Biochemist: What surface does this minibinder cover on its target, a pyridoxamine 5'-phosphate oxidase-like FMN-binding protein from Desulfobulbaceae?

The target sequence is MNHVLLERQVRELFQQQLLGVLATNTGSAVAEPYVSLIAFVATEDLRRLIFFTSRNTRKFNNIVTNSQVSMLIDNRTNQAGDFQTALAVTVLGRAIEQHGAEKSSLQKLFLARHPELEAFALDSSSALIEILVERYILVSRFQQVNELVMHSYKTMTA

The starting binder is SEDENLQMSALIMAMMMYLLRRKEEAKKAGGKGLEAFLNDFDDSEDVKIAEAMLKRYEKAKKQ

Here is the predicted structure of the unmutated complex.
Amino acid sequence: MNHVLLERQVRELFQQQLLGVLATNTGSAVAEPYVSLIAFVATEDLRRLIFFTSRNTRKFNNIVTNSQVSMLIDNRTNQAGDFQTALAVTVLGRAIEQHGAEKSSLQKLFLARHPELEAFALDSSSALIEILVERYILVSRFQQVNELVMHSYKTMTA
Amino acid sequence: SEDENLQMSALIMAMMMYLLRRKEEAKKAGGKGLEAFLNDFDDSEDVKIAEAMLKRYEKAKKQ
């Protein structure tokens, strides 16, 4: 029950939000965190988030050298309604570039959500990035914190 | 349409407006300032996304 309610909250947020803030870091001994704006889409099972970025960006280089990423998605408007409806979700996971048939399938999902970004996604320098979601951390009204763990969900079905 | 349910978070709006301001300032500076902005692949990519999304949000408001 609690797990199903949390999934519903995440799905509803993702239906309303086109963009998130991605956090990446270097793969070297000297950490250098970097945040960027990205357009994303989630798979129906919430196990993967998808976006495109150029291979020339810092975010791409960081992902290749350190696959650990997080993303913040929220609906806060800085208005009085926030204490009743505000939700912030932190996505924790590992990012990989997808290729071949998997890329083709996920690209269709991305362009269904973001048809205005077709030229961007099809550019020869663009890479399709998949975040394999490990967990969602939900912060709702009254600072309630909940976790939705995806790895145990996947292994239970195997 | 599904775009009727779109909401703009205050954080995302602030980031988009900052990026668009940076582009306008680079255009006003011209020359090397504009070249530096266009050669920053991270900033120029984020601005392209912000411009496309702002148009989409504006269209959704008008139905």

Structural biologist: It covers a largely hydrophobic patch of strands, bordered by loops and helices rich in polar and charged residues, using its opening loop and its first and third helices. All structures and binding effects here are computed predictions, not measurements.

Biochemist: The starting binder is our working design, the best so far, on which each variant is built and judged. What does D42->N do?

Structural biologist: Binder D42 lies against target Y34, T57 and R58 and hydrogen-bonds to the backbone of R58 and K59. The substitution is predicted to impair binding severely. Asparagine only grazes target Y34 and K59, and binder M15, M16 and I49 lose contacts too. This positively charged site probably favors a carboxylate.

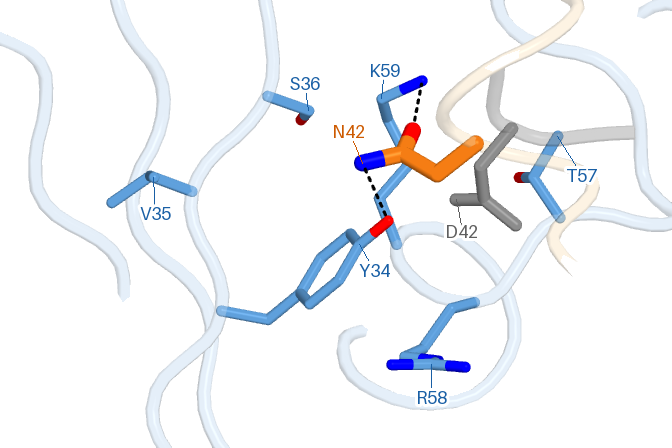
Binder D42->N, old side chain gray and new orange, with target residues including Y34, T57, R58 and K59 in blue. Each close-up shows one of several predicted models, with close polar atoms joined by dashes; the discussion ignores those that don't recur across predictions.

Biochemist: What about I12->V, in the first helix?

Structural biologist: The isoleucine rests on target strand residues L19, G20 and L37. Predicted binding is about unchanged, so I12 stays. Valine still reaches target L19 and L37, which apparently suffices.

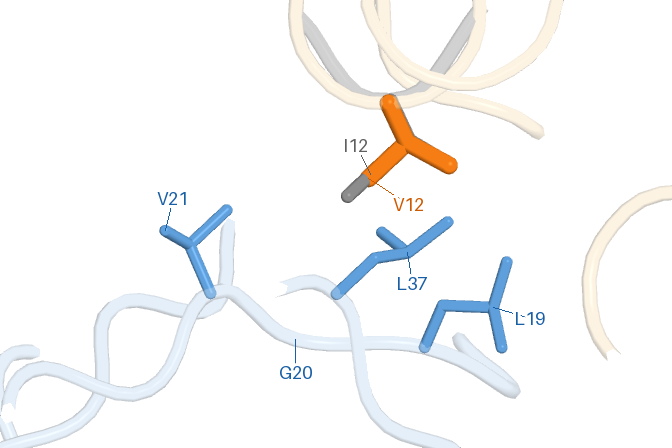
I12->V beside target L19, G20 and L37.

Biochemist: And A10->G, in the same helix?

Structural biologist: The alanine touches target T77 and N78 and makes a backbone hydrogen bond with R76. The variant is level by the score and is not kept. Glycine retains only the hydrogen bond, suggesting that the methyl group adds little.

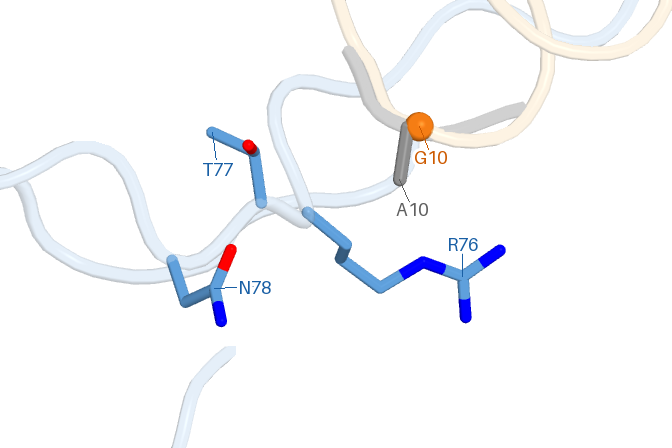
A10->G near target R76, T77 and N78.

Biochemist: How does F41->V fare in the third helix?

Structural biologist: The ring leans on target loop residues N56 and T57. Predicted binding hardly moves, and F41 stays. Valine touches only target N56, while binder D42 loses its contact with target Y34 and its bond to K59, so those interactions seem dispensable.

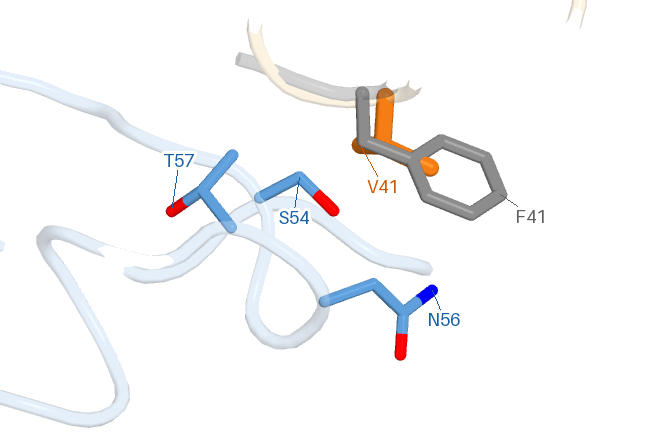
F41->V with target S54, N56 and T57.

Biochemist: What if L6->Y, M15->W, E45->D and A50->Q come together?

Structural biologist: Binder L6 touches target L18, M15 covers target V21 and L37, and A50 grazes that L37. Binder E45 hydrogen-bonds to target T53 and the S54 backbone, contacts F120 and forms a salt bridge with K59. This variant is far inferior by the score and has no reliable placement. Aspartate may fall short, or the larger residues may crowd the interface, but no single cause is isolated.

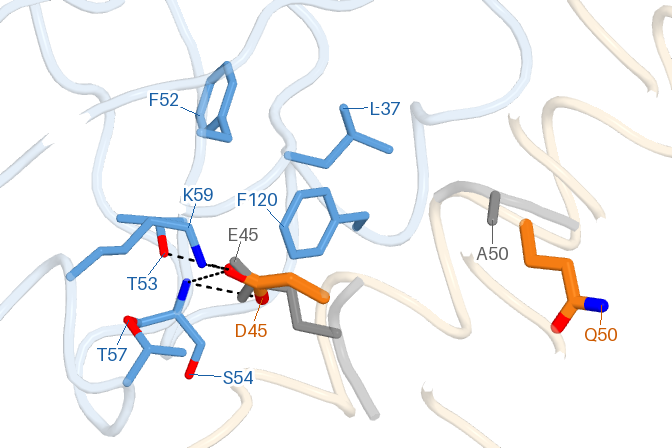
E45->D and A50->Q amid target L37, T53, K59 and F120.

Biochemist: And E2->K, Q7->L, F41->Y and E45->L?

Structural biologist: Binder E2 has no steady partner, Q7 hydrogen-bonds through its backbone to target Q16 and Q17, and F41 and E45 sit at target N56 and T53 respectively. The set is predicted to diminish binding greatly, leaving the pose uncertain. Leucine cannot make glutamate's polar bonds, which is one possible cause.

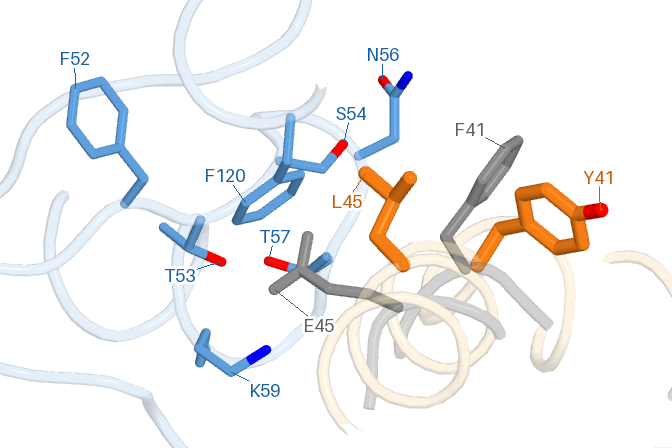
E45->L and F41->Y near target T53, N56, T57 and K59.

Biochemist: What follows from E2->F, S9->H, A10->H and D42->Q?

Structural biologist: Binder S9 hydrogen-bonds to target D74, A10 to target R76, and D42 to target R58 and K59, while E2 is free. Predicted binding falls steeply, with no dependable pose. The histidines might be too bulky here, and removing the charge at binder position 42 is already costly alone.

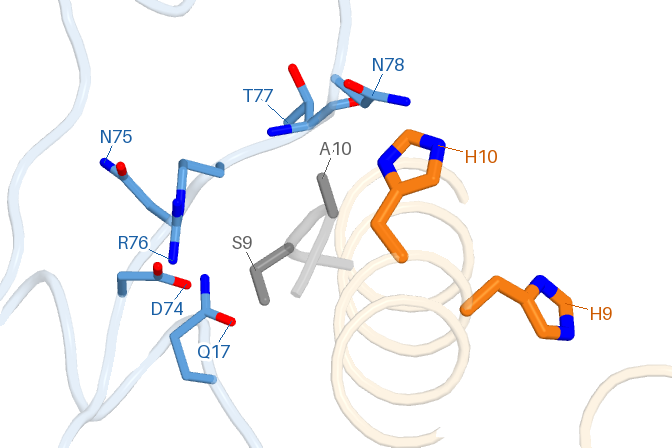
A10->H and S9->H along target D74 through N78.

Biochemist: What does D46->I do by itself?

Structural biologist: This third-helix aspartate forms a salt bridge with target K59. By the score, the variant is much inferior. Isoleucine reaches target L37 and binder L6 gains target Q16, but binder Q7, L11 and M53 each lose an interaction. The new packing apparently cannot replace the charge pair.

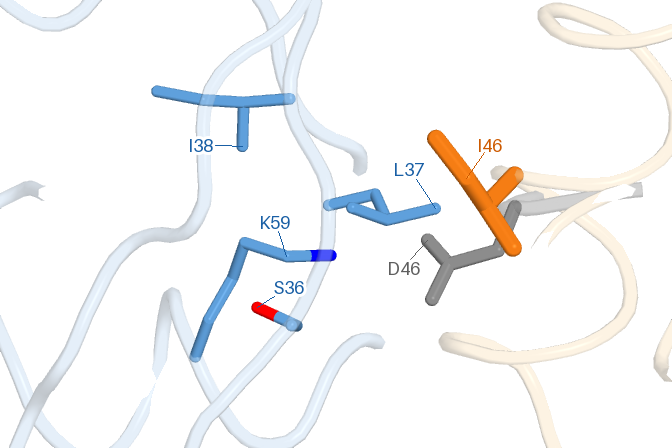
D46->I beside target L37 and K59.

Biochemist: How about L6->M, L11->N, E45->R and R56->G?

Structural biologist: Binder L6 and L11 touch target L18 and V21 respectively, while binder E45 and R56 pair with target K59 and E116. Together the substitutions are predicted to impair binding heavily. No clear pose emerges. Arginine near target K59 may be repelled and glycine may loosen the helix, though the effects cannot be separated.

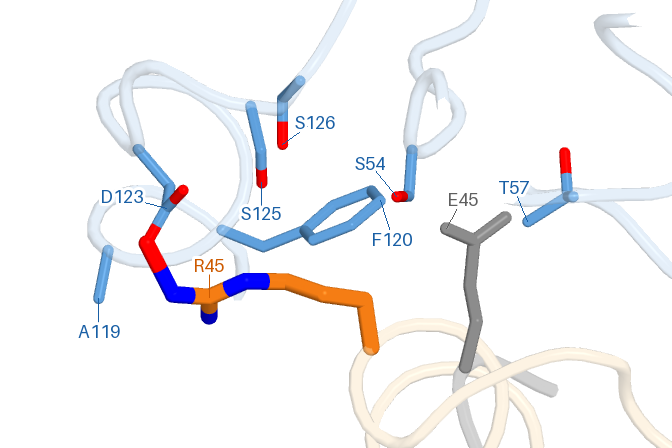
E45->R with target S54, F120 and D123.

Biochemist: And D46->Y?

Structural biologist: Again the starting point is the salt bridge to target K59. Tyrosine is predicted to diminish binding sharply. The binder cannot be placed with confidence, but two unlike neutral replacements now suggest that the charge matters.

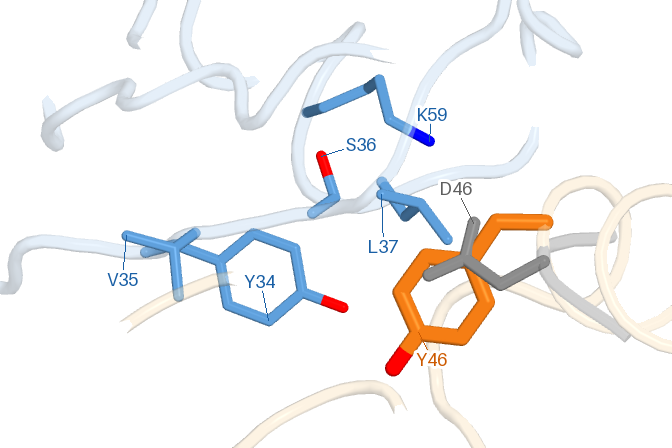
D46->Y near target Y34, L37 and K59.

Biochemist: What of L6->I, L19->F, D42->E and I49->V?

Structural biologist: Binder L6 meets target L18, the binder's own L19 skims target L37, D42 holds the target backbone at R58 and K59, and I49 rests on target F120. The combination is far inferior by the score, its pose unresolved. Glutamate keeps the charge but may be too long, although the other substitutions could also be responsible.

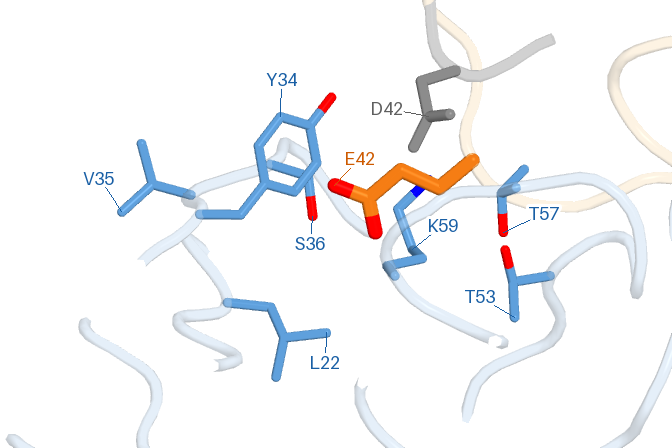
D42->E, laid onto the earlier design's pose, near target Y34, T57 and K59.

Biochemist: What happens with E45->Y alone?

Structural biologist: The glutamate links target T53, S54 and K59 beside F120. Its replacement is predicted to impair binding greatly. There is no trustworthy pose, but a neutral ring probably cannot sustain that polar network.

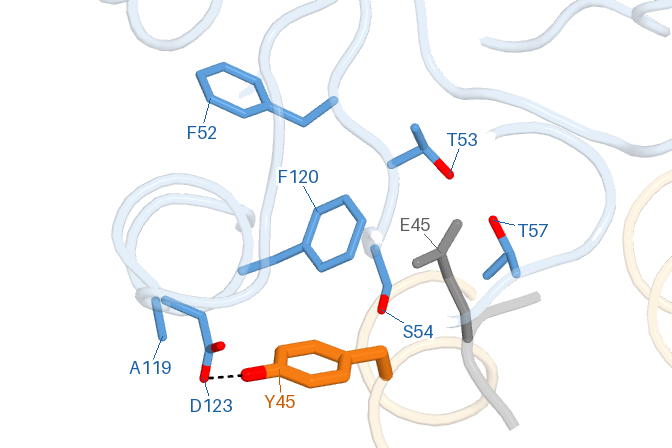
E45->Y among target T53, S54 and F120.

Biochemist: And Q7->I, in the opening loop?

Structural biologist: The glutamine lies against target Q16, with backbone bonds to Q16 and Q17. This variant is much inferior by the score and lacks a settled placement. The contacts do not explain why, since isoleucine offers the same backbone groups.

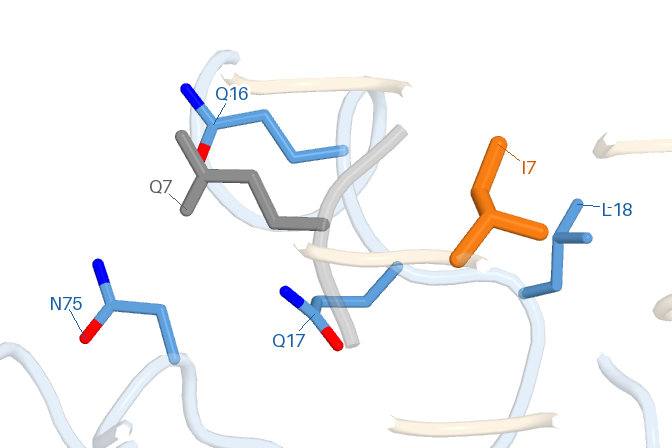
Q7->I, laid onto the earlier design's pose, beside target Q16 and Q17.

Biochemist: How do Q7->T, D42->Q, A52->R and M53->L fare?

Structural biologist: Binder Q7 and D42 bond to target Q16 and R58 respectively, A52 brushes target E116 and L117, and M53 nestles among target L18, L19, H114, E116 and L117. They are predicted to diminish binding strongly, and the new contacts are uncertain. Losing the D42 carboxylate could suffice, so this says little about the others.

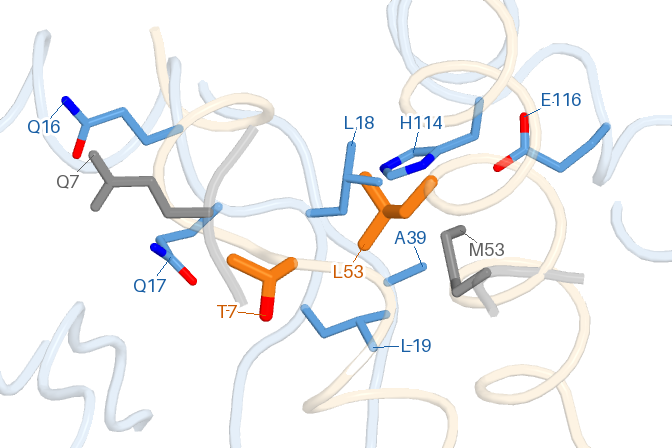
M53->L and Q7->T, laid onto the earlier design's pose, near target Q16, L18, L19 and H114.

Biochemist: What about R56->H?

Structural biologist: This third-helix arginine touches target L18, forms a salt bridge with E116 and bonds to the backbone of R113, despite their like charges. Histidine is far inferior by the score, with no convincing pose. Being shorter and mostly neutral, it probably cannot serve those partners.

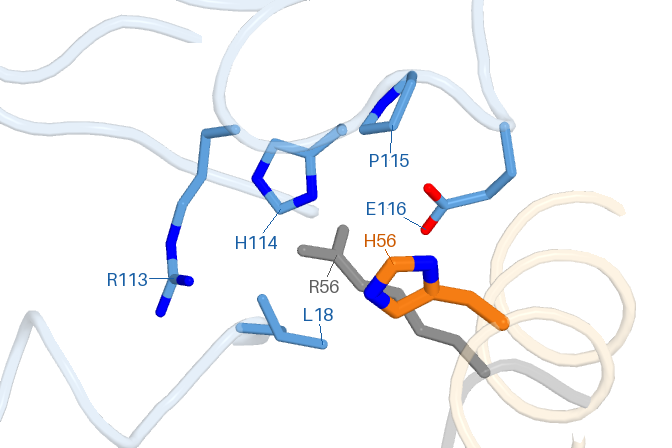
R56->H with target L18, R113 and E116.

Biochemist: And E2->D?

Structural biologist: That loop glutamate makes no lasting target contact. Predicted binding is essentially the same, and the working design is still the starting one. Aspartate finds no partner either, which likely explains the indifference.

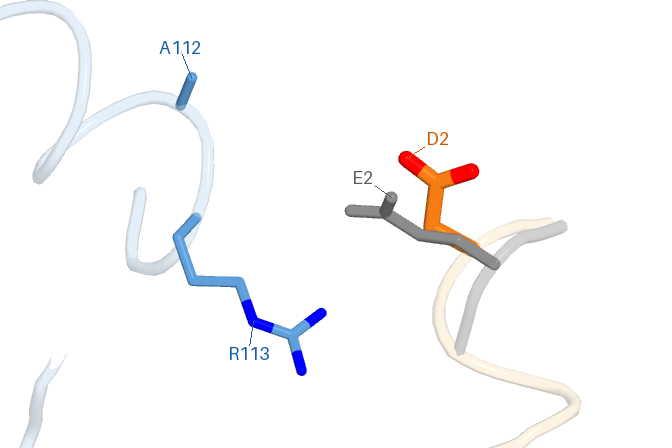
E2->D with target A112 and R113.

Biochemist: What does F41->P do?

Structural biologist: The phenylalanine sits against target N56 and T57. Proline is predicted to improve binding, and this variant becomes the working design. Both contacts persist, binder E45 gains target T57 and binder K48 gains target F120, though D42 loses target Y34 and its bond to K59. Since valine brings no gain, proline's rigid backbone may help seat the helix.

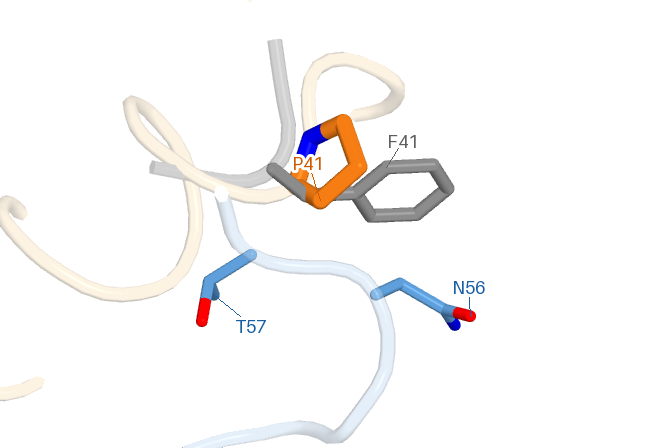
F41->P beside target N56 and T57.

Biochemist: With P41 in place, what about N5->G, Q7->I, K48->R and A52->I?

Structural biologist: Binder N5 grazes target Q16, Q7 bonds to target Q16 and Q17, K48 touches target F120, and A52 skims target E116 and L117. The set is predicted to boost binding, and all four enter the working design. R48 keeps target F120 and adds a salt bridge to D123, while I52 fits against target E116 and L117. I7 keeps the backbone bonds and lies against target Q16, and G5 only brushes target Q15 and Q16. The added third-helix contacts may explain the gain, but none is isolated. Q7->I scores poorly alone in the starting binder, so its effect seems to depend on context.

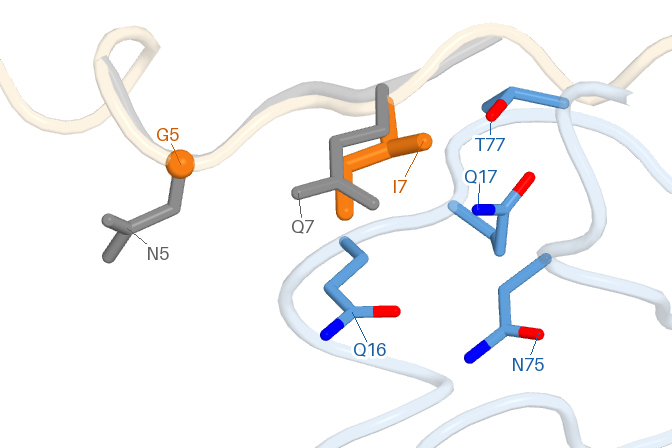
Q7->I and N5->G near target Q16, Q17, N75 and T77.

Biochemist: Which design is best overall?

Structural biologist: The one carrying N5->G, Q7->I, F41->P, K48->R and A52->I, which is superior to the start by the score and has a confidently predicted interface.

Its sequence is SEDEGLIMSALIMAMMMYLLRRKEEAKKAGGKGLEAFLNDPDDSEDVRIAEIMLKRYEKAKKQ

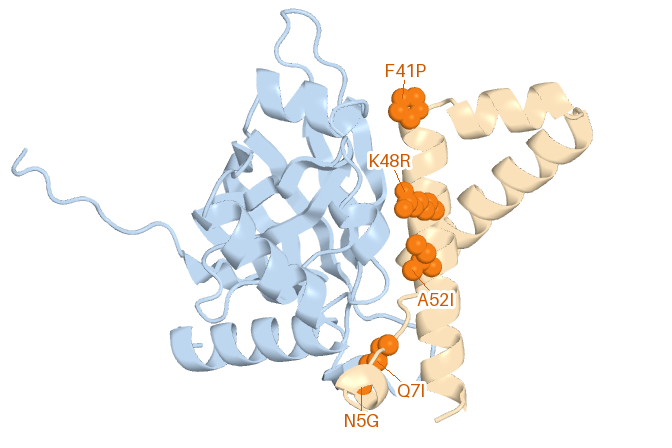
The final complex, target pale blue and binder pale orange, with side chains that differ from the start as orange spheres.

Biochemist: So what does this target want from a binder?

Structural biologist: The predictions favor acidic binder residues D42, E45 and D46 facing the target stretch from T53 to K59, and arginine at binder position 56 opposite target E116. Hydrophobic binder residues L6, L11, I12, M15, M53 and Y57 cover target L18, L19, V21 and L37, though among these only position 12 is changed alone, and it tolerates valine. The backbone at binder positions 7 and 10 fastens to target Q16 and R76.

They also favor proline at binder position 41 and, as part of a group, R48 reaching target D123 and I52 filling in beside target L117. Small changes at binder positions 2 and 10 matter little. What they disfavor most clearly is trading the charged side chains at binder positions 42, 45, 46 or 56 for neutral ones, even one as similar in shape as asparagine is to aspartate.